Researcher: The target is inositol-1-monophosphatase from Cardiobacteriales: MLTIARRAAEEAGKILQMGLRQLDQIQIEEKGRGDLVSVVDRRAEEVIKNILLEKFPQHDFLGEEFGETRAQAEESEFCWVIDPLDGTTNFLHGLPQFAVSIGLLKRGKPELGVVYNPATEEWFTAARGEGAQLNGRKLRVSGLRDGGRAIVATGFPFRYPDLMPRQYALLQSVLQEIADVRRLGSASLDLCFVAANRVDAFFEMGLKPWDICAGILIAQEAGAIVTDLAGQHTMLDSGNIVAANTYLHSILLQQIAAA

The starting design is a nanobody: QVQLQESGGGLVQAGGSLRLSCAASGQTFSALNFGWFRQAPGKEREFVALIRSSGNPTYYADSVQGRFTISRDNAETTVYLQMNSLKPEDTAVYYCAATSGYARFRAVNYDYWGQGTQVTVSS

How does it sit?

Modeller: Nothing here is measured in a lab: every structure and outcome comes from a computed prediction of the interface. Numbering runs sequentially along each chain, without an antibody scheme.

CDR3 makes most of the contact. Its Y102 lies against target L62, L105, G108, P209, L236 and D237, while its R104, R106 and D111 form salt bridges with target E68, D60 and K109, respectively. From CDR1 and CDR2, N33 and R52 reach target D237.

Researcher: What do A31N in CDR1 and N109Q and D111Y in CDR3 do?

Modeller: The design is predicted to bind far worse, with no reliable pose. Binder A31 rested on target Q232, N109 grazed target R107 and G108, and D111 paired with target K109. Tyrosine cannot keep that salt bridge, but any of the edits could be responsible.

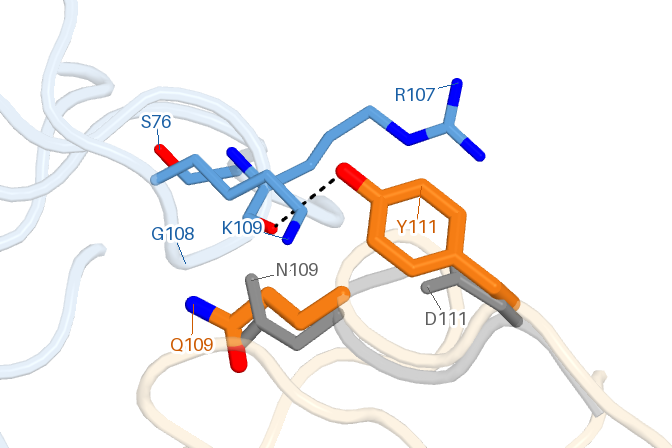
Binder edits D111Y and N109Q near target R107, G108 and K109, with old side chains gray, new ones orange and target residues blue. Each close-up shows one of several predicted models, with close polar atoms joined by dashes; the description keeps to bonds found in a majority of the models.

Researcher: What about N109Q with Y102R?

Modeller: These are predicted to impair binding severely, and the placement becomes uncertain. Arginine puts a charge where the tyrosine ring lay among target leucines and a proline, probably a poor match. N109Q appears in both designs, though, so it may contribute.

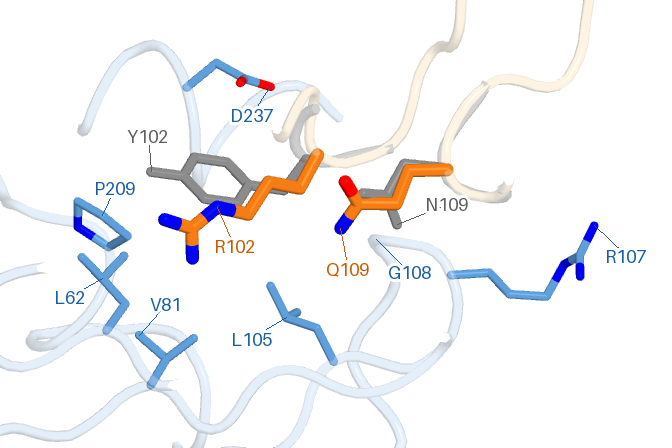
Y102R and N109Q laid onto the earlier pose, near target L62, L105, G108 and P209.

Researcher: And V108A with N109F, both in CDR3?

Modeller: This pair is predicted to improve binding. Where asparagine made only glancing contact, binder F109 packs against target E77, L105, R107 and G108. The smaller binder A108 still touches target E77, and its backbone hydrogen-bonds to target E75 and R107. The ring plausibly fills unused space while alanine lets the loop settle. Both edits carry forward in the best design so far.

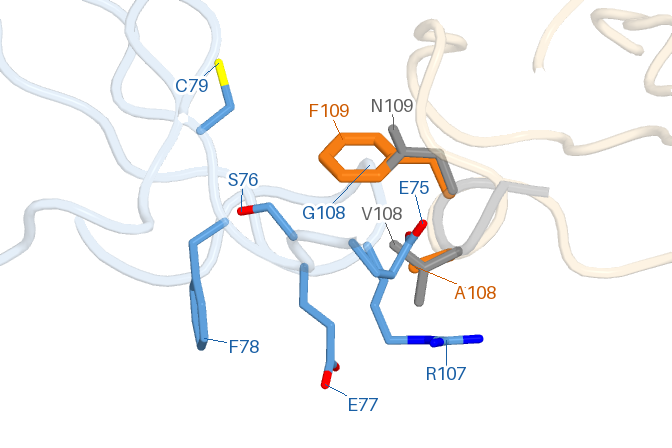
V108A and N109F beside target E75, E77, R107 and G108.

Researcher: What happens on adding N33S in CDR1 and F105S in CDR3?

Modeller: The design is predicted to bind better again, and both edits stay. Binder F105 leaned on target D60 and R70, whereas S105 hydrogen-bonds to R70 through both backbone and side chain. A small polar residue may suit this charged patch better than a ring. Binder S33 keeps the hydrogen bond to target D237, which binder S53 now bonds to as well.

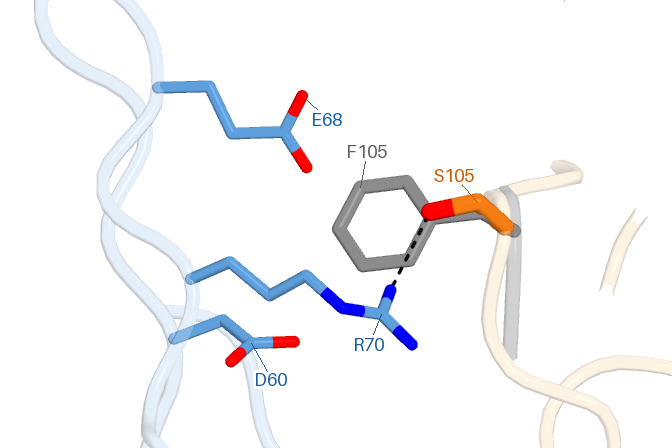
F105S with target D60, E68 and R70.

Researcher: Next, G55N and P57D in CDR2, with D111E?

Modeller: Together they are predicted to improve binding, making this the best design so far. Binder N55 reaches the backbone of target D237, where glycine had no lasting contact, and binder S54 picks up target S238. Binder D111 had shifted to target R107; the longer E111 pairs with target K109. Position 57 has no stable contact before or after, so contacts reveal no role for it.

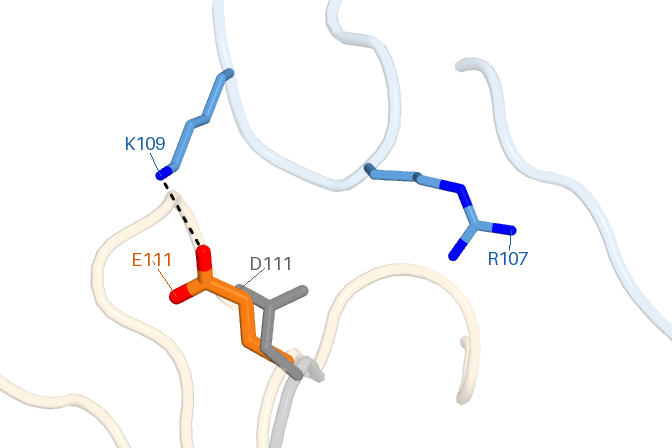
D111E with target R107 and K109.

Researcher: How do A31S and E111Y compare with that?

Modeller: Predicted binding is about the same, so neither is kept. Binder Y111 trades the salt bridge for packing on target R107 and K109 and a hydrogen bond to the R107 backbone. Binder S31 only brushes target Q232 and T234. The salt bridge seems replaceable here, perhaps because a ring can lie along those long basic side chains.

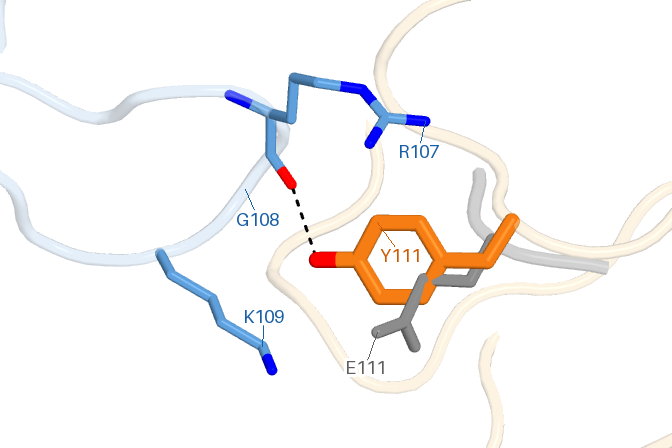
E111Y with target R107, G108 and K109.

Researcher: What about N55K and S105N?

Modeller: They leave predicted binding essentially unchanged and are not adopted. Binder N105 keeps serine's hydrogen bonds to target R70 and adds some packing, while binder K55 loses the bond to the target D237 backbone. Either that bond matters little or the edits offset each other.

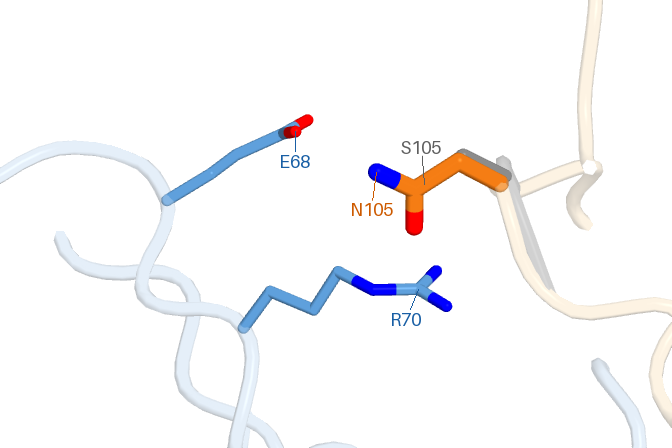
S105N with target E68 and R70.

Researcher: And S100E with Y102V in CDR3?

Modeller: That design is predicted to bind much worse. Binder V102 keeps the backbone hydrogen bond to target G108 and touches target L105 and L236, but no longer reaches target L62 or P209. Binder E100 loses serine's hydrogen bond to target K109 and forms no salt bridge despite the opposite charge. Valine may be too short for this site, though both edits remove contacts.

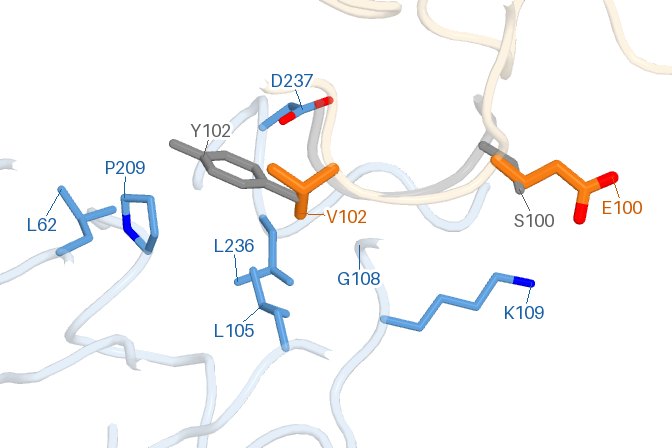
Y102V and S100E near target L62, L105, K109, P209 and L236.

Researcher: What do R106E and A108S do?

Modeller: They are predicted to impair binding heavily, leaving no dependable pose. Binder R106 paired with target D60 and hydrogen-bonded to the backbone of target A71, A73 and E74. Glutamate cannot donate those bonds and would repel D60. That seems likelier to matter than the hydroxyl added at binder 108, beside target E77, but the edits are not separated.

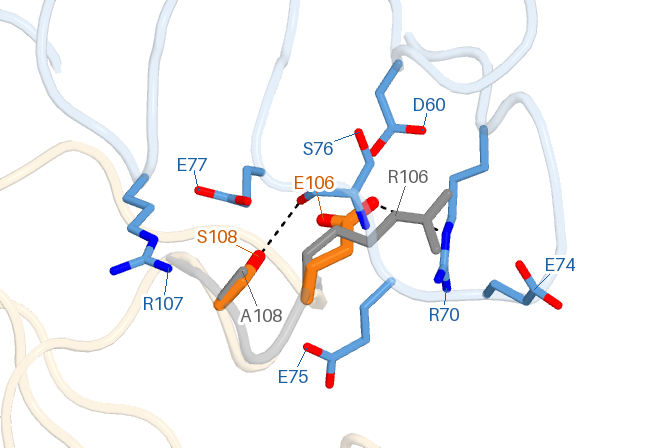
R106E and A108S near target D60, R70, E74 and E77.

Researcher: What about S33P and S100G?

Modeller: The design is predicted to bind about as well, and the best design so far stands. Binder P33 packs on target D237 instead of hydrogen-bonding, and binder G100 gives up the bond to target K109. Neither hydroxyl looks essential, although a new bond from the binder A31 backbone to target T234 may compensate. This also points toward Y102V in the earlier pairing, without clearing S100E.

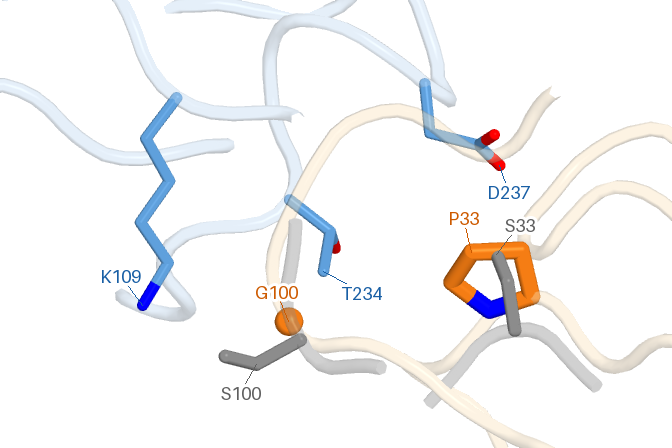
S100G and S33P with target K109, T234 and D237.

Researcher: Then R52N in CDR2 with G101Q in CDR3?

Modeller: Predicted binding is far worse, and no convincing pose emerges. Asparagine cannot replace the salt bridge from binder R52 to target D237. Binder G101 only skimmed target G108 and K109, but a side chain there could crowd the interface or distort the loop next to binder Y102.

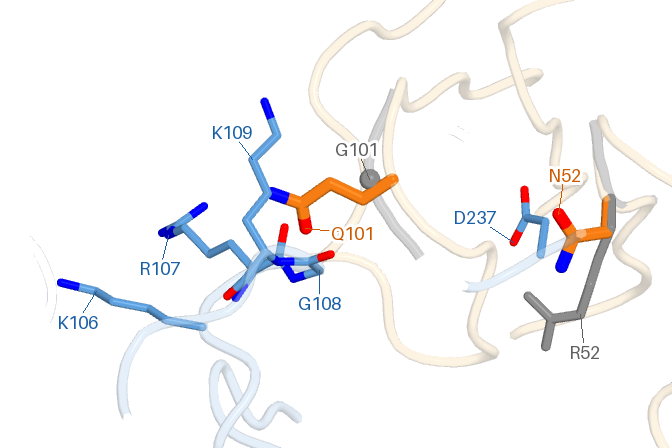
G101Q and R52N laid onto the earlier pose, near target G108, K109 and D237.

Researcher: How do S33G, S105I and F109L fare?

Modeller: They are predicted to impair binding greatly, with the pose unresolved. The edits remove the binder hydroxyls that bonded to target D237 and R70, and the ring lying on target E77, C79, L105, R107 and G108. Since proline is tolerated at binder 33, that lost hydrogen bond alone is an unlikely explanation.

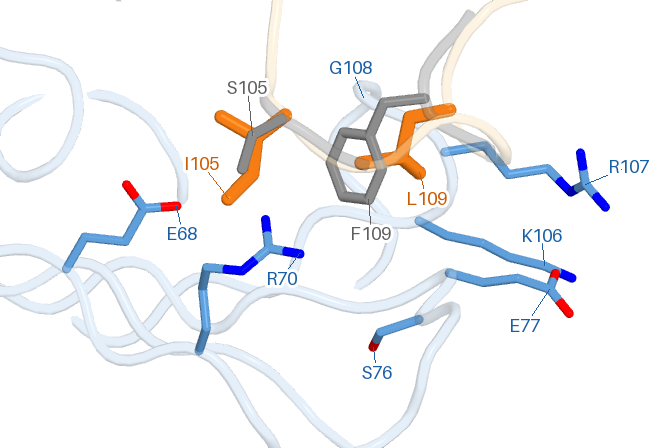
F109L and S105I laid onto the earlier pose, near target R70, E77, R107 and G108.

Researcher: And Y59L in CDR2 with F109H?

Modeller: This design is predicted to bind much worse. Binder H109 gains hydrogen bonds to the backbone of target S76, E77 and G108, yet loses phenylalanine's packing on target C79 and L105. Binder 59 hardly touches target E68 either way. Nonpolar contact therefore seems worth more here than extra hydrogen bonds, though Y59L could act indirectly.

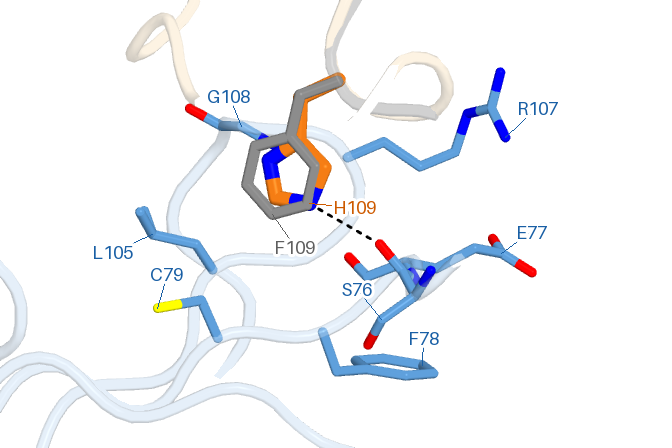
F109H with target S76, E77, C79, L105 and G108.

Researcher: What about F109L with S54D?

Modeller: The pair is predicted to impair binding sharply. Binder L109 packs only on target R107, abandoning the rest of the ring's footprint, so being hydrophobic is apparently not enough. Binder D54 still touches target S238 but loses the hydrogen bond to its backbone, and brings a negative charge near target D237. Both changes may cost something.

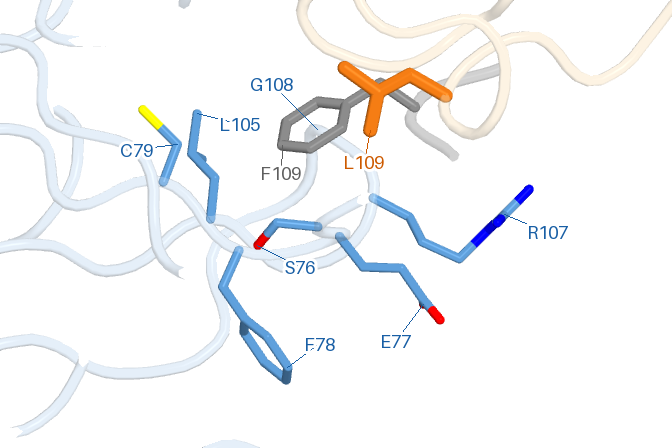
F109L with target E77, C79, L105 and R107.

Researcher: What happens with N55H and Y102K?

Modeller: The design is predicted to bind far worse and has no trustworthy pose. Lysine replaces the broad ring among the target's leucines with a flexible, charged chain. Binder N55 bonded to the target D237 backbone, but N55K loses that bond with little apparent cost, so Y102K is the stronger suspect.

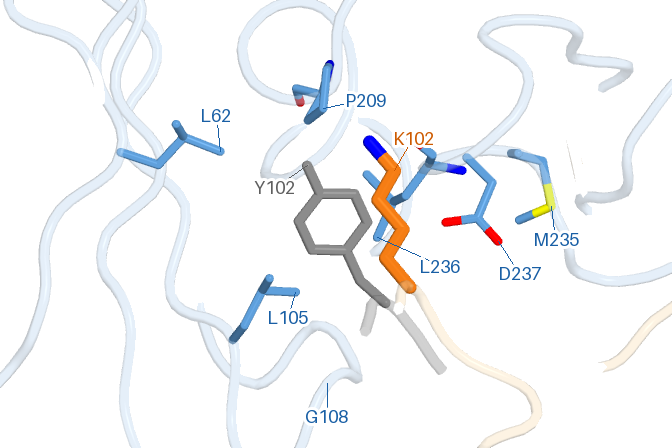
Y102K laid onto the earlier pose, among target L62, L105, P209 and L236.

Researcher: And Y102N with R104L?

Modeller: These edits are predicted to impair binding by a wide margin, again without a settled pose. Asparagine is small and polar for the surface that tyrosine covered. Leucine cannot keep binder R104's salt bridges with target D60 and E68. Either loss could be enough.

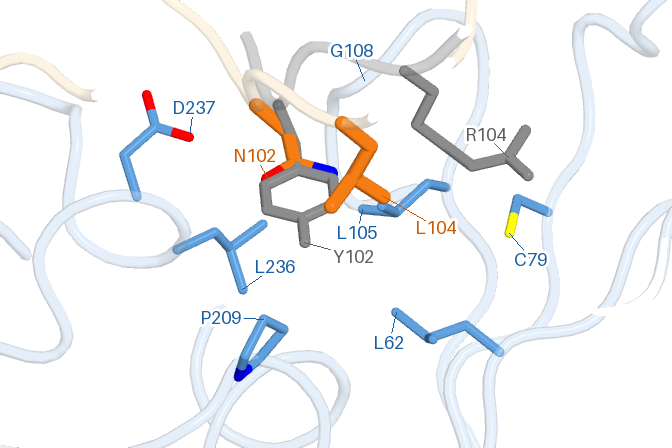
Y102N and R104L near target L62, C79, L105, P209 and L236.

Researcher: What do S33F and S53A do?

Modeller: Predicted binding is much worse. Both binder serines lose their side-chain hydrogen bonds to target D237, although F33 packs against it and A53 keeps a backbone bond. Binder Y102 also loses its packing on target G108. The bulky ring may disturb the fit, or the S53 hydroxyl may matter in itself.

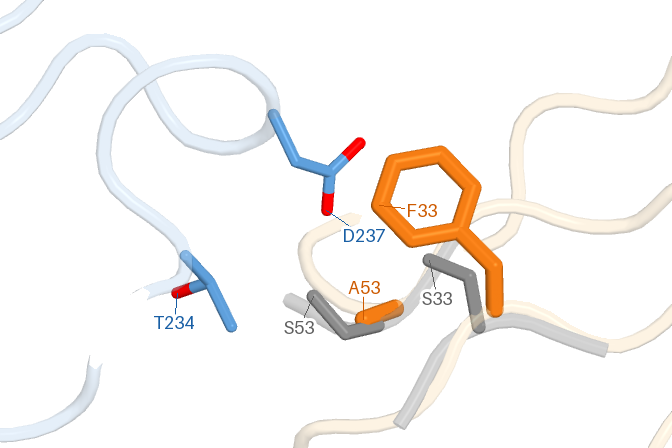
S53A and S33F with target T234 and D237.

Researcher: Which design is best overall?

Modeller: The one carrying N33S, G55N, P57D, F105S, V108A, N109F and D111E. It has a confident modelled interface and is predicted to bind far better than the start.

Its sequence is: QVQLQESGGGLVQAGGSLRLSCAASGQTFSALSFGWFRQAPGKEREFVALIRSSNNDTYYADSVQGRFTISRDNAETTVYLQMNSLKPEDTAVYYCAATSGYARSRAAFYEYWGQGTQVTVSS

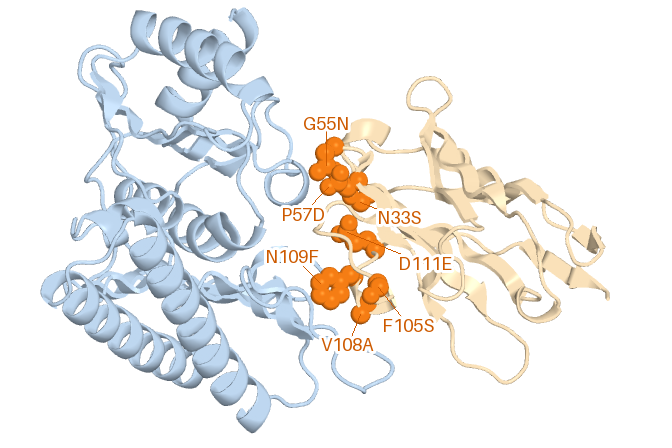
The whole final complex, target pale blue and binder pale orange, with side chains that differ from the start as orange spheres.

Researcher: So what does this target want from a binder?

Modeller: The predictions favor aromatic rings at two CDR3 positions: Y102 against target L62, L105, P209 and L236, and F109 against target E77, C79, L105 and R107. They also favor binder arginines facing acidic residues, with R104 at target D60 and E68, R106 at target D60 and the nearby loop backbone, and R52 at target D237.

Around these, they favor small residues at binder 33, 101 and 108, serine or asparagine at binder 105 facing target R70, and serines at binder 53 and 54 beside target D237 and S238. Binder 55 and 111 appear more tolerant.

The changes to avoid are smaller or charged replacements for the rings, loss of the arginines, and bulk at binder 33. Because edits always come in groups, each preference is an inference, best supported at binder 102 and 109, where several different replacements point the same way.